# Changing a nanobody one residue at a time against a plasmid stabilization protein

The starting design is a nanobody (VHH) modelled against a plasmid stabilization system protein from Campylobacterales.

Target sequence: MYKIILHKKVIKFINSRNPKDKQKIKEKFELLQNNPYPSNYNIDVKKMRNANGFRLRISDYRFLYDVVEDELIIYMENGDNRGDIY

Starting nanobody: QVQLVESGGGLVQAGGSLRLSCAASGSISSINTMGWYRQAPGKERELVAAINSRGRADYADSVKGRFTISRDNAKNTVYLQMNSLKPEDTAVYYCNFEVLDSSGRWPFGPDYWGKGTPVTVSS

Modelled complex:
Amino acid sequence: MYKIILHKKVIKFINSRNPKDKQKIKEKFELLQNNPYPSNYNIDVKKMRNANGFRLRISDYRFLYDVVEDELIIYMENGDNRGDIY
Amino acid sequence: QVQLVESGGGLVQAGGSLRLSCAASGSISSINTMGWYRQAPGKERELVAAINSRGRADYADSVKGRFTISRDNAKNTVYLQMNSLKPEDTAVYYCNFEVLDSSGRWPFGPDYWGKGTPVTVSS
């Protein structure tokens, strides 16, 4: 099972979500810890084309992370609303 | 160490109102989410309402428009105003506080639960 390490900005983003969305994020992160790769059909993960990282989508949210396989660590550095409205 | 103390439950006729409150007894760190859950006999515990530290709230569909959750951050207290009560609302009501992890490294901190306050709505 992989350990997720979150950047401070990701923690702040999650804590500002409404309670139902925060709970959904928690549940999807638990599934991610079992298998952080696109082979996990229980979560919406894709490998990013222009980087060595991955993208997890949850509802209107996306989270970007890298995997350090030999340490079983998921480094999650970004999370935002994927609506692309700036 | 920390205990959540519910109050305001009891017996009420259908169409009536009750106001539940829940406060922490003791020192508790920053609380992100405060909520109310309920469990009727033979059923699983279900979410009734929850509210985050910024005031964003969610409600179960069965209580929308009738129940209102609010919180007083200075008193570490959560309230549930229950209006237009129905016999189907009969349950033990539990408050729940999710605290922020003290290290600041994880957003899903531990939960504290009250012991519950029974609410009975007679027809």

Residues are numbered sequentially along each chain, not by an antibody scheme. All structures and effects on binding here are computed estimates, and none has been measured.

The nanobody's CDR3 lays Trp106, Pro107 and Phe108 across a largely hydrophobic patch of target helix and strand, while its Glu98 pairs with target Lys22. CDR2 follows the target from Ser16 to Lys20, with hydrogen bonds from Asn52, Asp58 and the Tyr59 backbone. In CDR1, Asn32 and Thr33 touch target Asn15 and Pro19, respectively.

Each mutant carries one change and is compared with the parent, the best design so far.

## Phe108→Tyr

Phe108 of CDR3 nestles among target Ile14, Lys22, Ile25, Lys26 and Phe29. With tyrosine here, predicted binding is greatly reduced, and no reliable binding mode emerges. The added hydroxyl probably finds neither room nor a partner among these hydrocarbon surfaces.

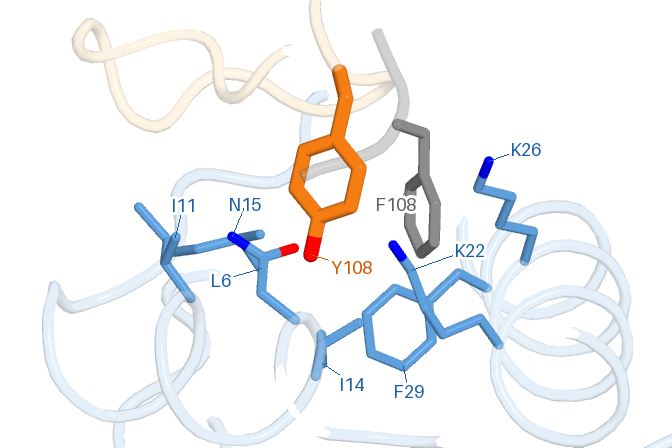
Phe108→Tyr near target Ile14, Lys22, Lys26 and Phe29, with the old side chain gray, the new one orange and target residues blue. Each close-up shows one of several predicted models, with close polar atoms joined by dashes; only those that persist from model to model count as bonds in the text.

## Trp106→Tyr

Trp106 of CDR3 covers Ile4 and Leu6 on a target strand. The calculation strongly disfavors the tyrosine mutant and cannot place it with confidence. A smaller ring with a polar tip may cover these aliphatic side chains less well than the broad indole.

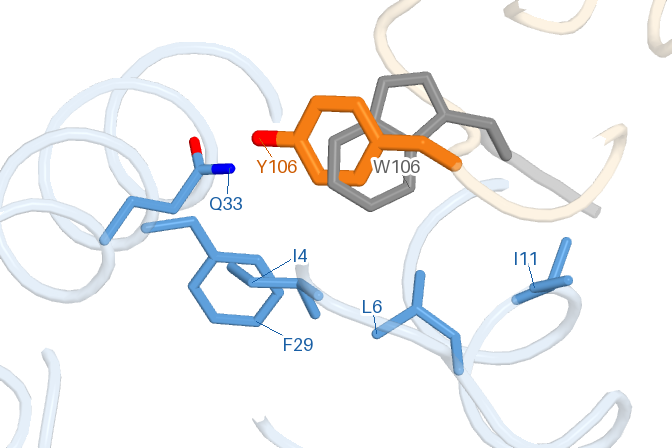
Trp106→Tyr with target Ile4, Leu6, Ile11 and Phe29.

## Asn32→Val

Asn32 of CDR1 rests against target Asn15. The valine mutant is predicted to bind much more weakly. Valine only grazes target Asn15 and Lys22, and a side chain unable to form hydrogen bonds may be a poor neighbor for these polar groups.

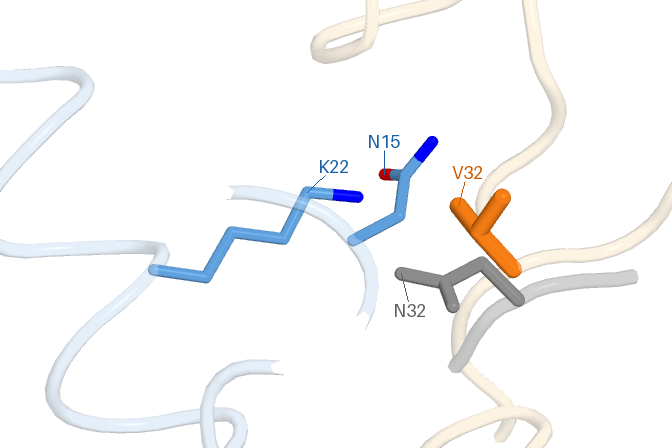
Asn32→Val with target Asn15 and Lys22.

## Pro107→Ser

Pro107 of CDR3 contacts target Leu6, Ile11 and Ile14, and its backbone hydrogen-bonds to target Lys22. Serine sharply reduces predicted binding and leaves the docking uncertain. It likely gives up both the ring's nonpolar surface and its restraint on the loop.

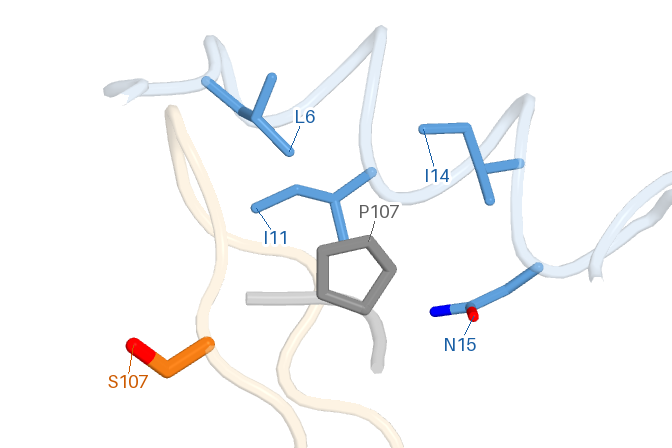
Pro107→Ser, overlaid on the parent's pose, with target Leu6, Ile11, Ile14 and Asn15.

## Phe108→Lys

Lysine replaces the ring lodged between target Ile14, Ile25, Phe29 and two lysines. This mutant is heavily disfavored by the calculation, with no dependable pose. A positive charge is presumably costly to bury, especially beside target Lys22 and Lys26.

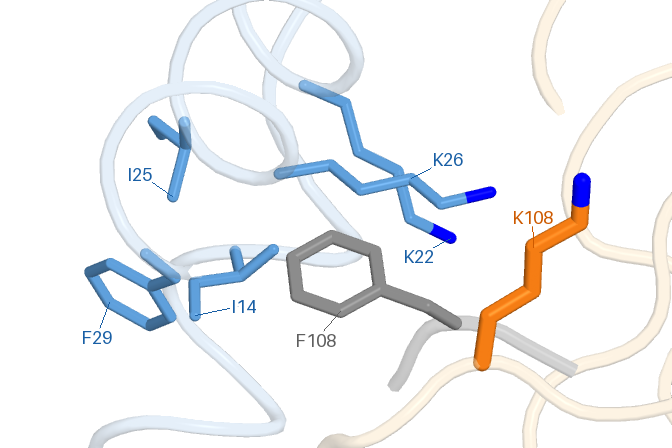
Phe108→Lys, overlaid on the parent's pose, with target Ile14, Lys22, Ile25, Lys26 and Phe29.

## Asn32→Gln

This change lengthens by one carbon the CDR1 amide that touches target Asn15. Predicted binding is essentially unchanged, so the parent stays. Glutamine keeps the contact and adds a hydrogen bond to the Asn15 backbone, a reminder that an extra bond need not bring a net gain.

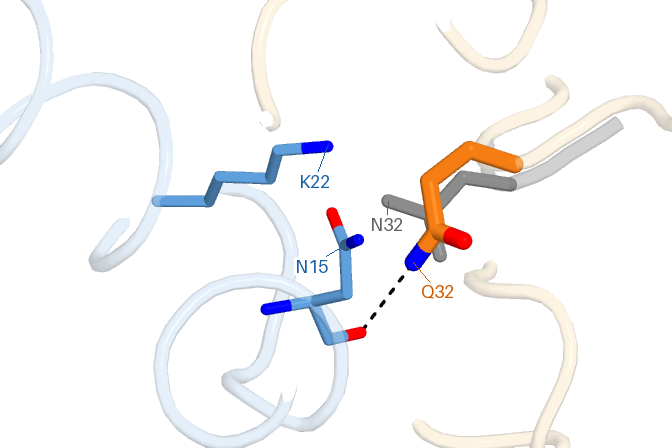
Asn32→Gln with target Asn15 and Lys22.

## Pro107→Glu

Glutamate takes the place of the proline that lies against target Leu6, Ile11 and Ile14. The mutant is predicted to bind far more weakly, and its position on the target is unresolved. Those three side chains offer a carboxylate nothing to make up for lost water.

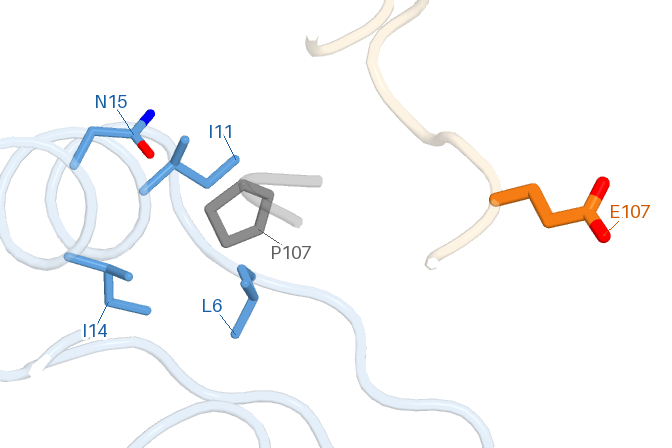
Pro107→Glu, overlaid on the parent's pose, with target Leu6, Ile11, Ile14 and Asn15.

## Arg54→Lys

Arg54 of CDR2 leans on target Ser16. With lysine, predicted binding is improved, and this mutant becomes the parent. Lys54 makes no lasting contact with the target, and the nanobody's Asn32 also loses its close fit against Asn15. The contacts do not explain the gain.

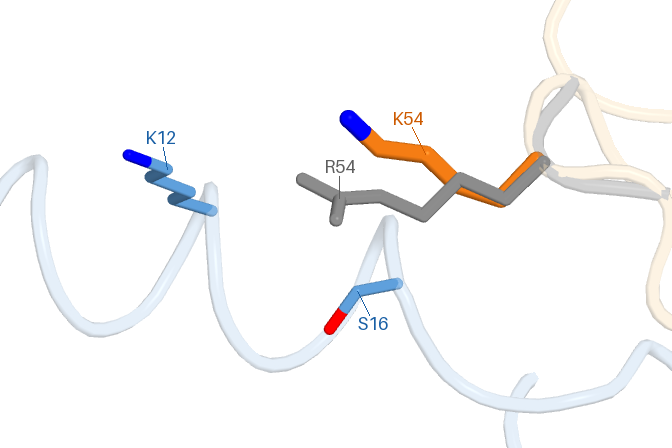
Arg54→Lys with target Lys12 and Ser16.

## Asn52→Val

Asn52 of CDR2 hydrogen-bonds to the backbone of target Arg17 and touches Pro19. Valine is strongly disfavored by the calculation, which finds no convincing complex. Its side chain cannot make that bond, which probably helps hold CDR2 against the target loop.

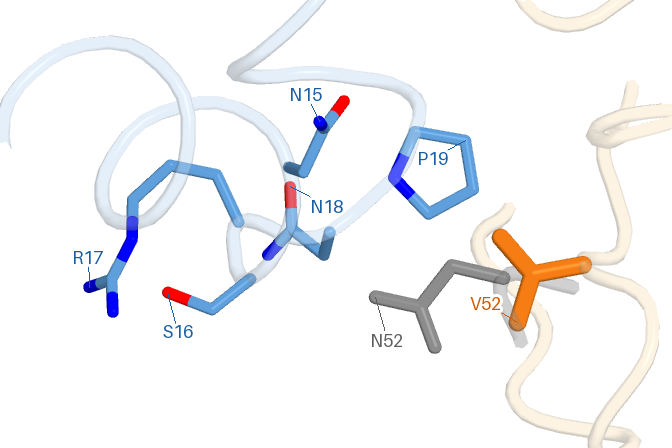
Asn52→Val with the target segment from Asn15 to Pro19.

## Pro107→Thr

Threonine is placed where proline meets target Leu6, Ile11 and Ile14. Predicted binding falls steeply, and no trustworthy pose remains. Although threonine has a methyl group that serine lacks, it still brings a hydroxyl to a nonpolar site and likely cannot shape the loop as proline does.

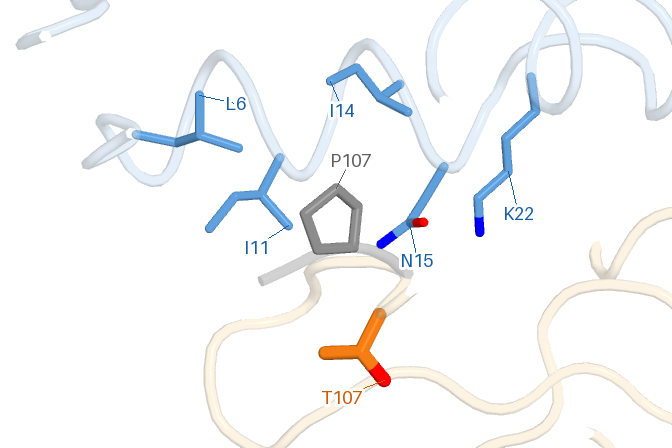
Pro107→Thr, overlaid on the parent's pose, with target Leu6, Ile11, Ile14, Asn15 and Lys22.

## Leu100→Pro

Leu100 of CDR3 only brushes target Asn15 and Lys22. The proline mutant is predicted to bind more tightly and is carried forward, together with Lys54. Pro100 has no consistent target contact, so the benefit may be indirect, perhaps from stiffening CDR3 in a suitable shape.

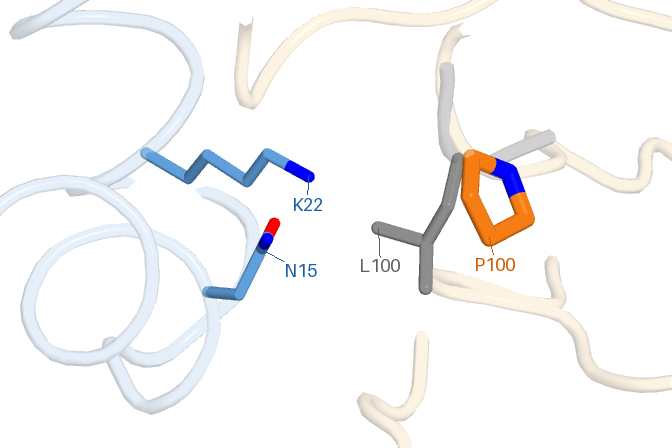
Leu100→Pro with target Asn15 and Lys22.

## Asn52→His

Histidine replaces the CDR2 amide that bonds to the target Arg17 backbone beside Pro19. Predicted binding is much reduced, with no well-defined docking. Histidine can form hydrogen bonds, so polarity alone seems insufficient, and asparagine's size and geometry probably matter too.

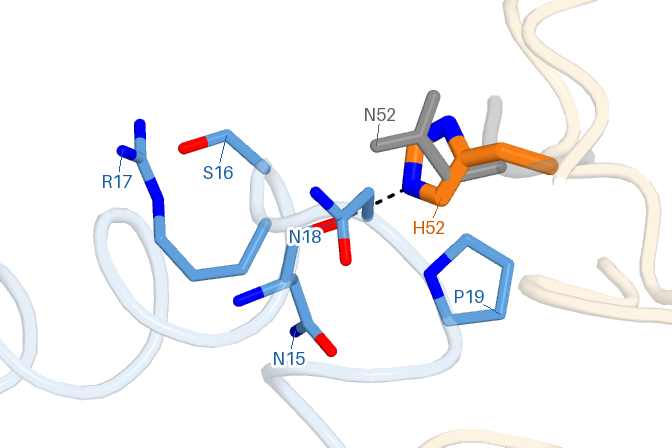
Asn52→His with the target segment from Asn15 to Pro19.

## Phe108→Met

Here methionine stands in for the ring that reaches target Ile14, Lys22, Ile25, Lys26 and Phe29. The calculation disfavors it by a wide margin. Met108 still touches the two lysines but loses Ile14, Ile25 and Phe29. Together with tyrosine and lysine, this suggests that the site needs both phenylalanine's shape and its nonpolar character.

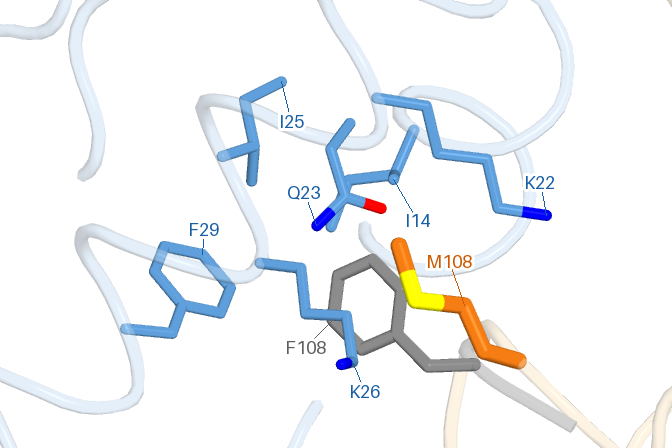
Phe108→Met with target Ile14, Lys22, Ile25, Lys26 and Phe29.

## Asp111→Tyr

Asp111 of CDR3 has no persistent contact with the target. Tyrosine improves predicted binding and joins Lys54 and Pro100 in the parent. Tyr111 lies against target Lys26, plausibly extending the interface, since an aromatic ring can rest along a lysine's hydrocarbon stem.

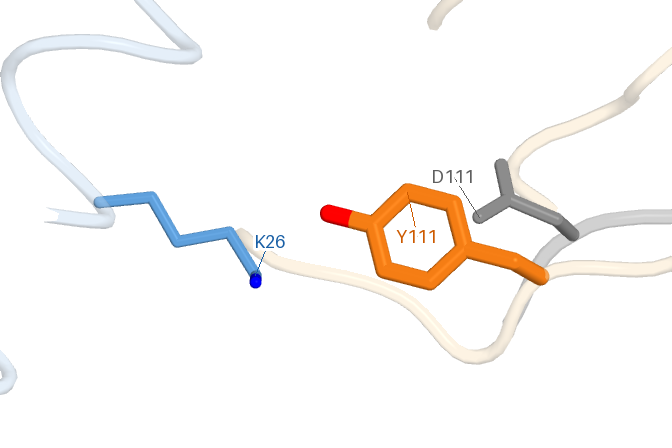
Asp111→Tyr with target Lys26.

## Glu98→Gln

Glu98 of CDR3 forms a salt bridge with target Lys22. The glutamine mutant is predicted to bind much more weakly and cannot be docked reliably. Glutamine keeps nearly the same shape, which points to the negative charge as the likely requirement.

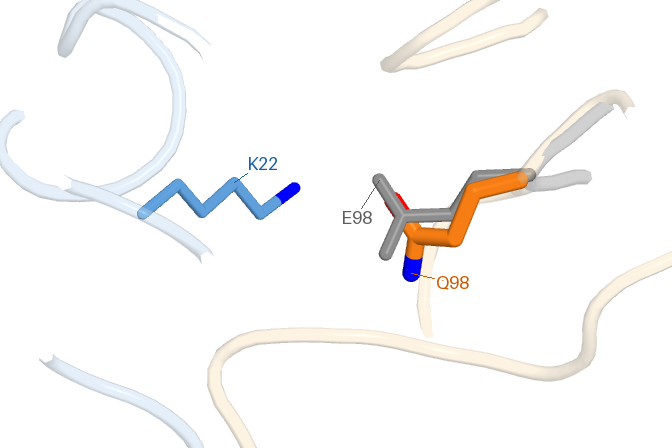
Glu98→Gln, overlaid on the parent's pose, with target Lys22.

## Pro107→Glu in the current parent

Glutamate again replaces the proline facing target Leu6, Ile11 and Ile14, now alongside Lys54, Pro100 and Tyr111. Predicted binding is severely reduced, and the pose is again uncertain. Gains elsewhere apparently do not offset losing the ring and putting a charge in this patch.

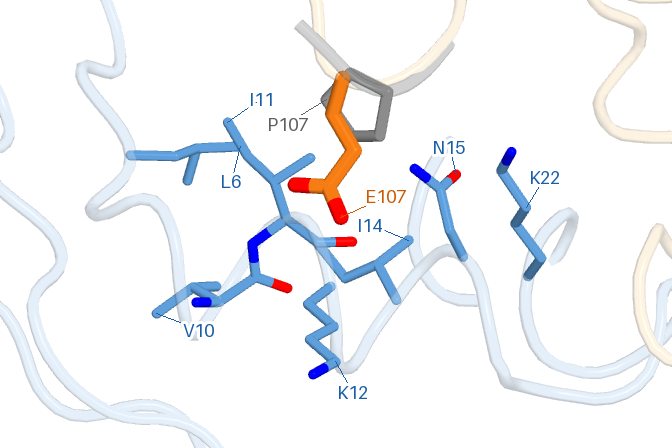
Pro107→Glu, overlaid on the current parent's pose, with target Leu6, Ile11, Ile14 and Lys22.

## Asn32→Thr

In this parent, Asn32 only skims target Asn15 and Lys22. Threonine leaves predicted binding about the same and is not kept. It hydrogen-bonds to Lys22, which the similarly shaped valine cannot do. That fits a preference for polar residues here, though the two were tested in different parents.

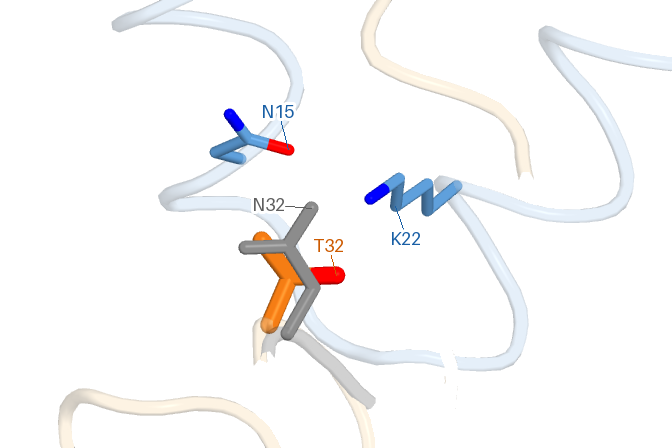
Asn32→Thr with target Asn15 and Lys22.

## Arg105→Gly

Arg105 of CDR3 makes glancing contact with target Ile11. With glycine, predicted binding is practically unchanged, and the parent is retained. The faint contact persists without a side chain, suggesting that the arginine contributes little.

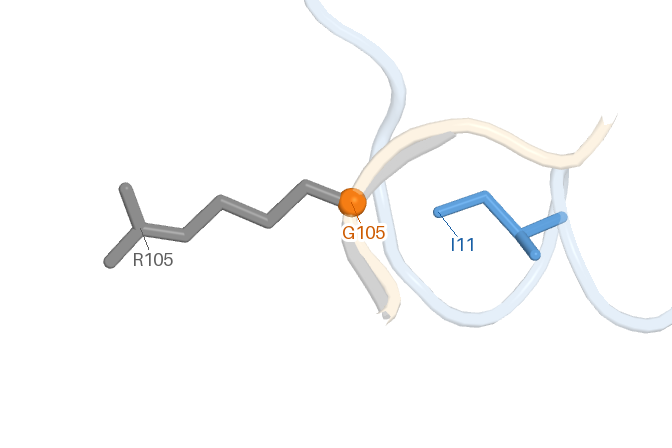
Arg105→Gly with target Ile11.

## The resulting design

The best design carries Arg54→Lys, Leu100→Pro and Asp111→Tyr. It is predicted to bind far more tightly than the start, with a confidently modelled interface.

Final nanobody: QVQLVESGGGLVQAGGSLRLSCAASGSISSINTMGWYRQAPGKERELVAAINSKGRADYADSVKGRFTISRDNAKNTVYLQMNSLKPEDTAVYYCNFEVPDSSGRWPFGPYYWGKGTPVTVSS

Of the three new residues, only Tyr111 steadily touches the target. The contacts of Glu98, Trp106, Pro107 and Phe108 are preserved. In CDR2, Asn52 and Arg56 gain hydrogen bonds to the target Ser16 backbone, while the Tyr59 bond to Lys20 and the Asn52 contact with Pro19 drop out.

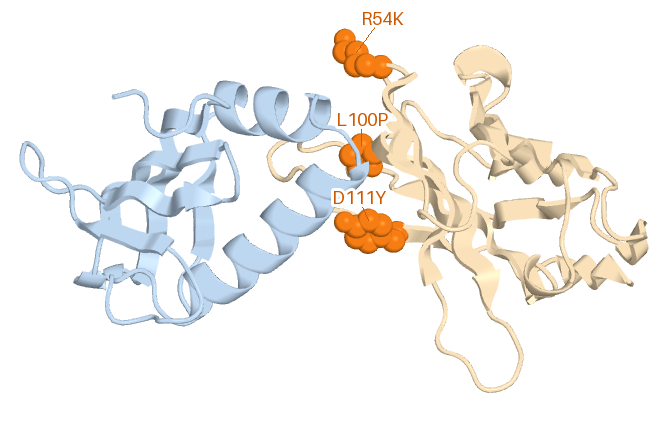
The final complex, with the target pale blue, the nanobody pale orange and the side chains that differ from the start as orange spheres.

## What this target wants from a binder

The predictions favor a closely fitted hydrophobic core in CDR3: tryptophan at 106 over target Ile4 and Leu6, proline at 107 against Leu6, Ile11 and Ile14, and phenylalanine at 108 among Ile14, Ile25 and Phe29. Beside it they favor a negative charge at 98 for target Lys22 and asparagine at 52 for the backbone of Ser16 and Arg17. The nanobody's Asp58 also bonds to target Asn18 and Lys20, but its importance is untested.

The calculation argues against polar or charged groups in the core, and even against mild-looking changes such as Phe108→Tyr, Phe108→Met or Glu98→Gln. At 32 it accepts the polar residues tried but disfavors valine. The predicted gains lie at the margins, with lysine at 54, proline at 100 and tyrosine at 111 against target Lys26.